Interviewer: A phenylalanine sits almost at the tip of this target's chain, in a site rich in nonpolar side chains. The target is an F-box domain-containing protein from Pithoviruses, possibly just one domain of it.

Its sequence: MFGTLVLETICLCSSPMQLFFLHRTSSCFQRIISSEGFWKRKFVQDNLMQIPLIRQDYVWAWIAEYNKRKRAKMALTKFKSNSGKHGLEEKKILSLEEVNSLGILDVVPLYSSYHCELNFYRYKGEYYYVVNVVKKVDRQPGMFYSDTKRYHGYRKDLSRKDFYNLLFLYYYRLC

The starting minibinder: MRLTRAELAALARGEISLDDVDVEPGDDPYLVEFLRVLFSLPPEQDDDDRIQAILDEHAAEMRELARRHGVDVDFS

Co-folded model of the target and the binder:
Amino acid sequence: MFGTLVLETICLCSSPMQLFFLHRTSSCFQRIISSEGFWKRKFVQDNLMQIPLIRQDYVWAWIAEYNKRKRAKMALTKFKSNSGKHGLEEKKILSLEEVNSLGILDVVPLYSSYHCELNFYRYKGEYYYVVNVVKKVDRQPGMFYSDTKRYHGYRKDLSRKDFYNLLFLYYYRLC
Amino acid sequence: MRLTRAELAALARGEISLDDVDVEPGDDPYLVEFLRVLFSLPPEQDDDDRIQAILDEHAAEMRELARRHGVDVDFS
Repeated sequence: MFGTLVLETICLCSSPMQLFFLHRTSSCFQRIISSEGFWKRKFVQDNLMQIPLIRQDYVWAWIAEYNKRKRAKMALTKFKSNSGKHGLEEKKILSLEEVNSLGILDVVPLYSSYHCELNFYRYKGEYYYVVNVVKKVDRQPGMFYSDTKRYHGYRKDLSRKDFYNLLFLYYYRLC
Repeated sequence: MRLTRAELAALARGEISLDDVDVEPGDDPYLVEFLRVLFSLPPEQDDDDRIQAILDEHAAEMRELARRHGVDVDFS
């Protein structure tokens, strides 16, 4: 069989289907592909660490996580290539817990009635990346729906990197 | 093994083919054939049953290749 360096290189260069195949064909490959350390390296190498790594108990679970992140990355790439001149067509909504997992917000209300809205827009040739922490107030009978009261508890201007990581998280959670 | 990590990555992504890589007489012929079998696997498929059949066929091919080259293949 091949030396350890060759085995690791083959694994790092392999697709998820190829990794599943290798895992079934040899105990040498099985040991590498079953390890968390390998998957950390694979995710870093393939630029899939926009959100923290989630430990998986077995190889197919690691492959499922890889594919889920790959789909989110593809959606993010499509957004970047189609970035609208008019901003987001719809606001992207994330739970407060989801956004807190990335450590992006400085001060955050702890109430579960809050959520986060991502905004992206272009104004006078400049791009603006924003997250708003918003609380929706329950509608009373007889109120017009357009009069829904909202409380903006917190606004943060984001770096492009932080915005893209949040957008990646949004796409990741859609599946 | 003479193939670099960059060449292996390019092969895996389909950017080059094994036919484009010069294999020297000193290269490990088992490694060359092993990579040919491995990289012939499609990256993704829609149907789990078809995927399983493809994997089983390639596993059989890989075992026979190892036998021809005198390489032990073990499963755990």

How do they meet?

Designer: Binder helix 2 lies against that phenylalanine, F2, and the target's I10, F21, L22 and F29, with helices 1 and 3 and the tail contributing too. Every structure and outcome here comes from prediction, with nothing measured in an assay.

Interviewer: What does L38I + P43N do?

Designer: It ranks worse than the start. Binder L38, in helix 2, packs against target Q18, F21 and L22, while P43, in the following loop, grazes S15 and M17. The variant has no reliable placement, and this pair cannot tell us which substitution is responsible.

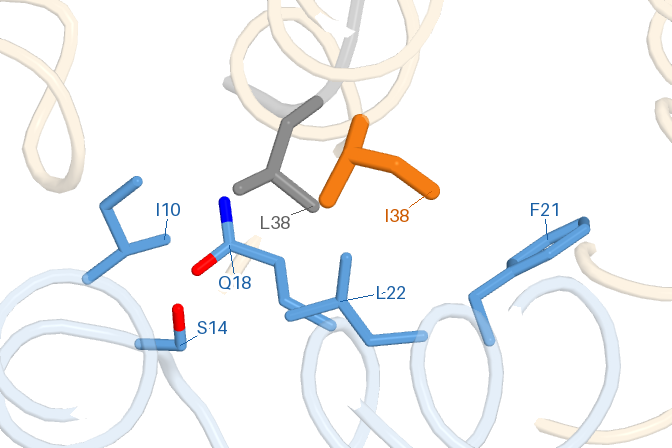
L38I near target Q18, F21 and L22, with the old side chain gray, the new one orange and target residues blue. These views use one predicted model apiece and draw its polar contacts as dashes; only those that persist from model to model count as bonds in the text.

Interviewer: And D28S + L35E?

Designer: It comes out far behind in the prediction, with no trustworthy pose. Binder loop residue D28 only brushes target F2, but L35 in helix 2 rests on I10. Burying a carboxylate there would plausibly be costly, though D28S may contribute.

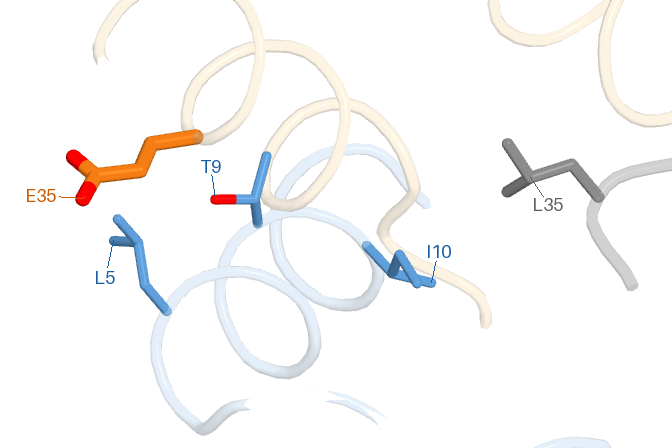
L35E overlaid on the earlier pose, with target L5, T9 and I10.

Interviewer: What about Y30F, in helix 2?

Designer: The predicted effect is negative. Binder Y30 lies against target F2, and the substitution removes only its hydroxyl. The docking becomes uncertain, for reasons the contacts don't reveal.

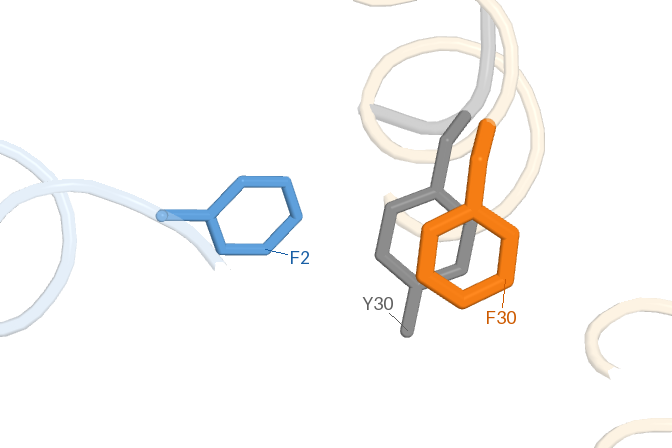
Y30F overlaid on the earlier pose, beside target F2.

Interviewer: How does L38I fare alone?

Designer: It underperforms in silico, again without a dependable pose. Isoleucine branches closer to the backbone than leucine, so I infer that shape matters against target Q18, F21 and L22.

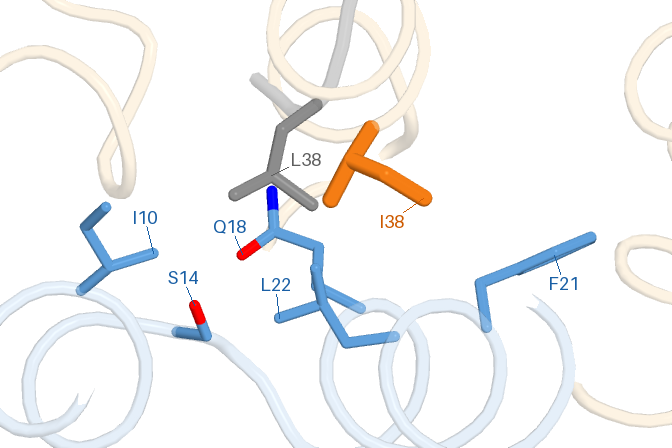
L38I with target I10, S14, Q18, F21 and L22.

Interviewer: What happens with L31A + F39H?

Designer: Predicted binding is reduced, and the placement is unclear. Both lie in binder helix 2, where L31 covers target F2 and F39 skims Q18. Alanine probably leaves F2 less covered, but the histidine's effect cannot be separated out.

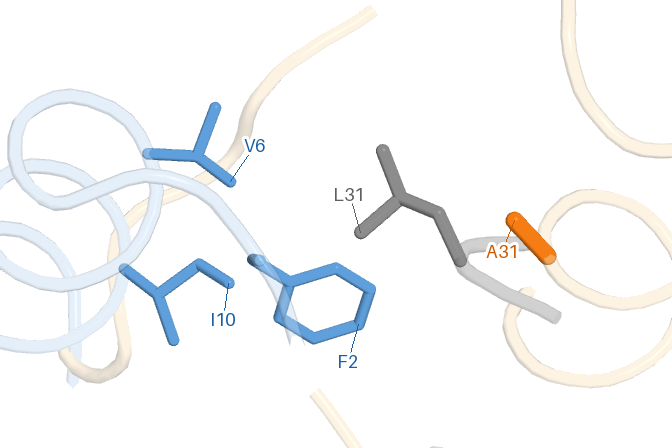
L31A overlaid on the earlier pose, with target F2, V6 and I10.

Interviewer: And L35R + P43F?

Designer: That ranks far worse, with no convincing pose. It puts a charge where binder L35 meets target I10, and a bulky ring by S15 and M17. Both charges tried at position 35 accompany large losses, suggesting a need for a nonpolar residue, although neither appears alone.

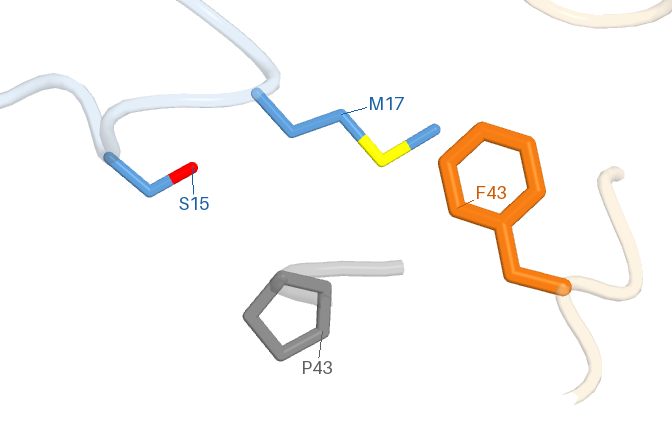
P43F overlaid on the earlier pose, with target S15 and M17.

Interviewer: What does P43N + H58F give?

Designer: It comes out far ahead in the prediction and becomes the current lead. Where proline made only glancing contact, binder N43 hydrogen-bonds to target S15 and Q18. In helix 3, H58 touched F21, whereas F58 also reaches L22 and T25. Binder F34 picks up target I10 and I54 picks up F21, while M62 loses F21.

An amide suits that polar edge and a nonpolar ring suits the greasy patch, but neither gets sole credit. P43N also appeared in a losing pair, with L38I, which underperforms by itself.

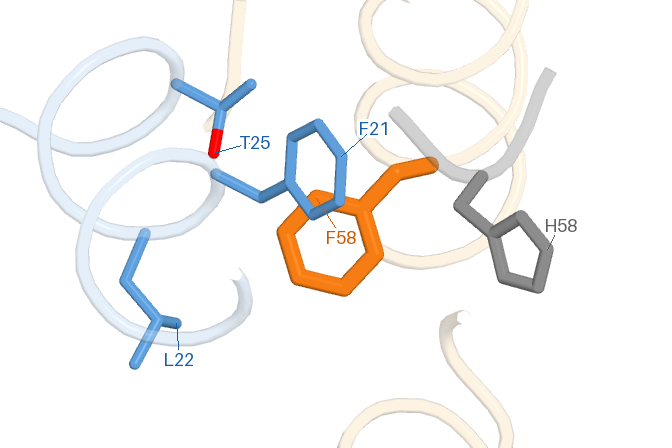
H58F with target F21, L22 and T25.

Interviewer: What about V37K, in helix 2?

Designer: Predicted binding is improved, so it joins N43 and F58 in the current lead. Neither valine nor lysine makes lasting contact with the target, so any explanation is indirect. Binder A12 gains a backbone hydrogen bond to target Q18, and D74 settles against C28. Binder R5 no longer sits near the like-charged target R41, and binder Q45 leaves M17. Lysine may favor the helix and shift the fit a little.

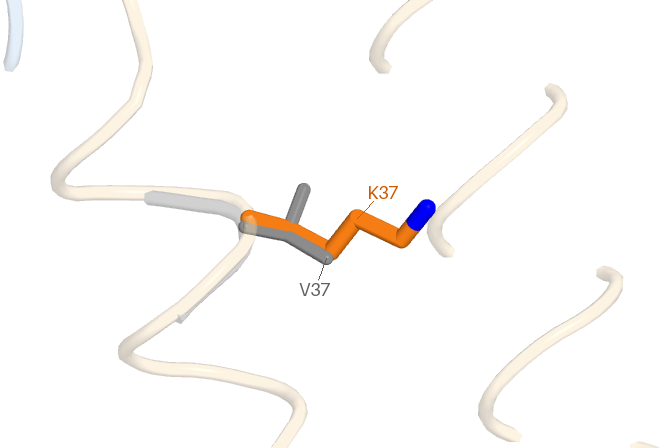
V37K, with no target residue close enough to be drawn.

Interviewer: And F58N?

Designer: It ranks far worse than the current lead. Binder F58 rests on target L22 and T25, and with asparagine no credible pose emerges. A small polar amide presumably cannot replace the ring's broad nonpolar surface, which fits phenylalanine's earlier success over histidine.

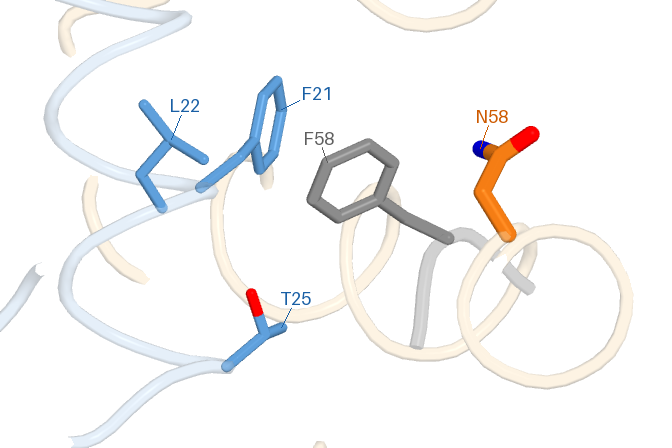
F58N overlaid on the earlier pose, with target F21, L22 and T25.

Interviewer: How does Y30F do on the current lead?

Designer: It underperforms in silico here too. The ring still meets target F2, and binder F34 gains L22. However, binder I51 loses target F20, and the backbone hydrogen bonds from binder A12 to Q18 and D72 to M1 disappear. The hydroxyl seems to matter, though it has no evident bonding partner on the target.

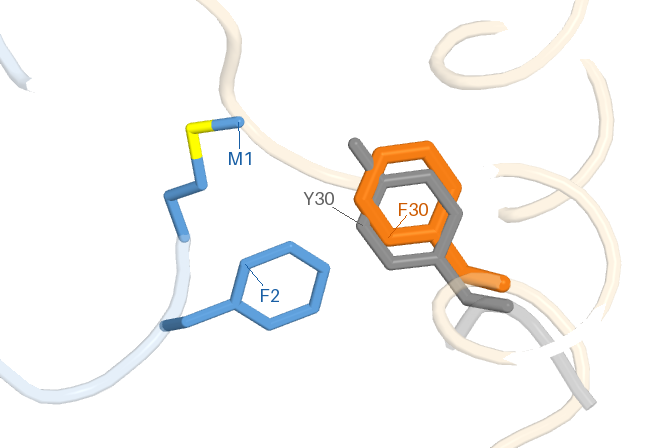
Y30F with target M1 and F2.

Interviewer: What about L8V, in helix 1?

Designer: The predicted effect is strongly negative. Binder V8 touches target C13 just as leucine does, yet the same A12, I51 and D72 contacts vanish. Valine is shorter and less favorable in helices, so it may seat helix 1 differently.

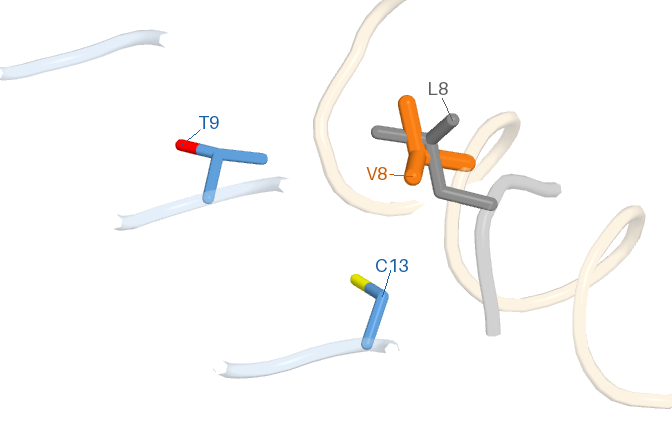
L8V with target T9 and C13.

Interviewer: And Y30F + D48P?

Designer: It comes out behind in the prediction. Binder F30 touches target M1 as well as F2, while position 48 in helix 3 stays clear of the target with either residue. Binder F34 gains L22 and I51 gains M17, but D72 loses its bond to M1 and D74 lets go of S26. Since Y30F underperforms alone, proline's role is unclear.

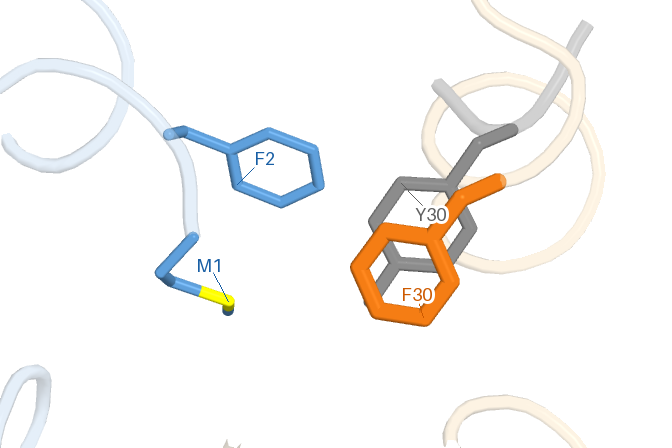
Y30F with target M1 and F2.

Interviewer: What does I51Q + V73F do?

Designer: Predicted binding is sharply reduced. In binder helix 3, I51 lies on target F20, whereas glutamine meets M17 instead. In the tail, F73 keeps valine's contact with M1 and adds S26 and F29. Helix 1 gains packing on target T9 and C13, but binder A12 loses its bond to Q18, N43 its bond to S15, and P42 its contact with F21. Either substitution could be shifting the binder, and the added packing does not compensate.

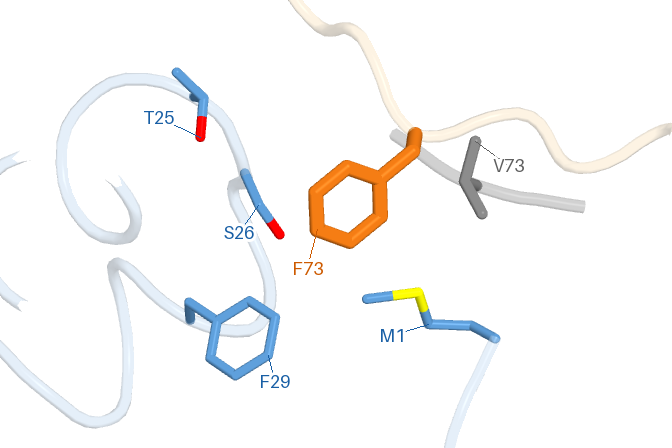
V73F with target M1, T25, S26 and F29.

Interviewer: And L31F + F34L, which swaps two helix 2 residues?

Designer: It ranks far worse, with no reliable docking. Binder L31 touches target F2, while F34 spans F2, I10 and F29. The composition is unchanged, so the position of the ring probably matters, whether through crowding at 31, a gap at 34, or both.

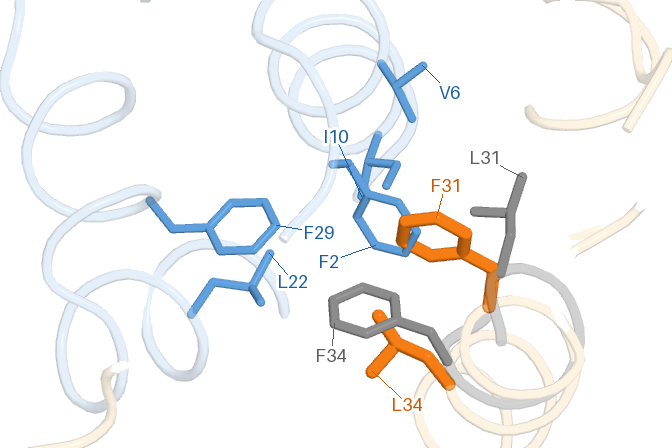
L31F + F34L overlaid on the earlier pose, with target F2, V6, I10, L22 and F29.

Interviewer: What about D74Y, in the tail?

Designer: The predicted effect is negative. Binder D74 hydrogen-bonds to target S26 and S27 and to the backbone of S27 and C28, much like a cap on the start of that helix. Tyrosine instead packs against F2, L7 and C28, bonds to F2's backbone and keeps a backbone-mediated bond with S26. Binder F34 and N43 gain some packing, but D72 loses its bond to M1 and F75 leaves M1 and L22. The compact carboxylate appears to anchor the tail better.

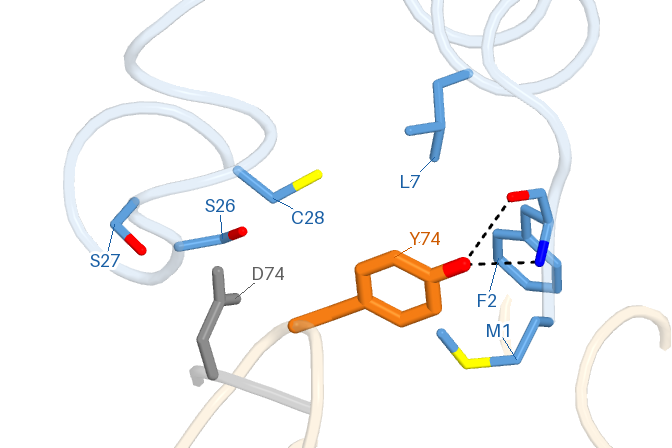
D74Y with target M1, F2, L7, S26, S27 and C28.

Interviewer: Which design is best overall?

Designer: The one carrying V37K + P43N + H58F. It ranks far better than the start and has a confidently predicted interface.

Its sequence: MRLTRAELAALARGEISLDDVDVEPGDDPYLVEFLRKLFSLPNEQDDDDRIQAILDEFAAEMRELARRHGVDVDFS

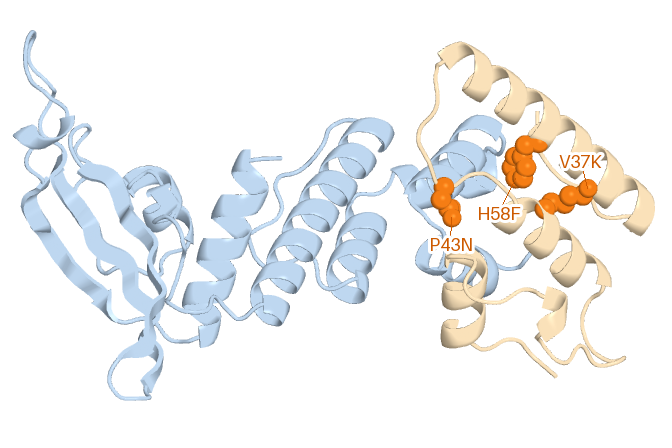
The final complex, with the target pale blue, the binder pale orange and side chains that differ from the start as orange spheres.

Interviewer: So what does this target want from a binder?

Designer: The predictions favor a closely fitted nonpolar face. Binder F34 spans target F2, I10 and F29, flanked by Y30 and L31 on F2 and L35 on I10. Leucine suits position 38 against Q18 and L22, and position 8 against C13. Helix 3 supplies F58 on L22 and T25, with I51, I54 and L55 covering F20 and F21.

At the edges, they favor small hydrogen-bonding side chains: binder N43 at target S15 and Q18, and D74 at S26 and S27, beside the well-packed F75. Away from the contact surface, lysine is preferred to valine at 37.

They disfavor β-branched replacements at 8 and 38, removing Y30's hydroxyl, a small polar residue at 58 and tyrosine at 74. On the weaker evidence of paired substitutions, they also argue against charge at 35, glutamine at 51, a ring at 73, and resizing 31 or 34.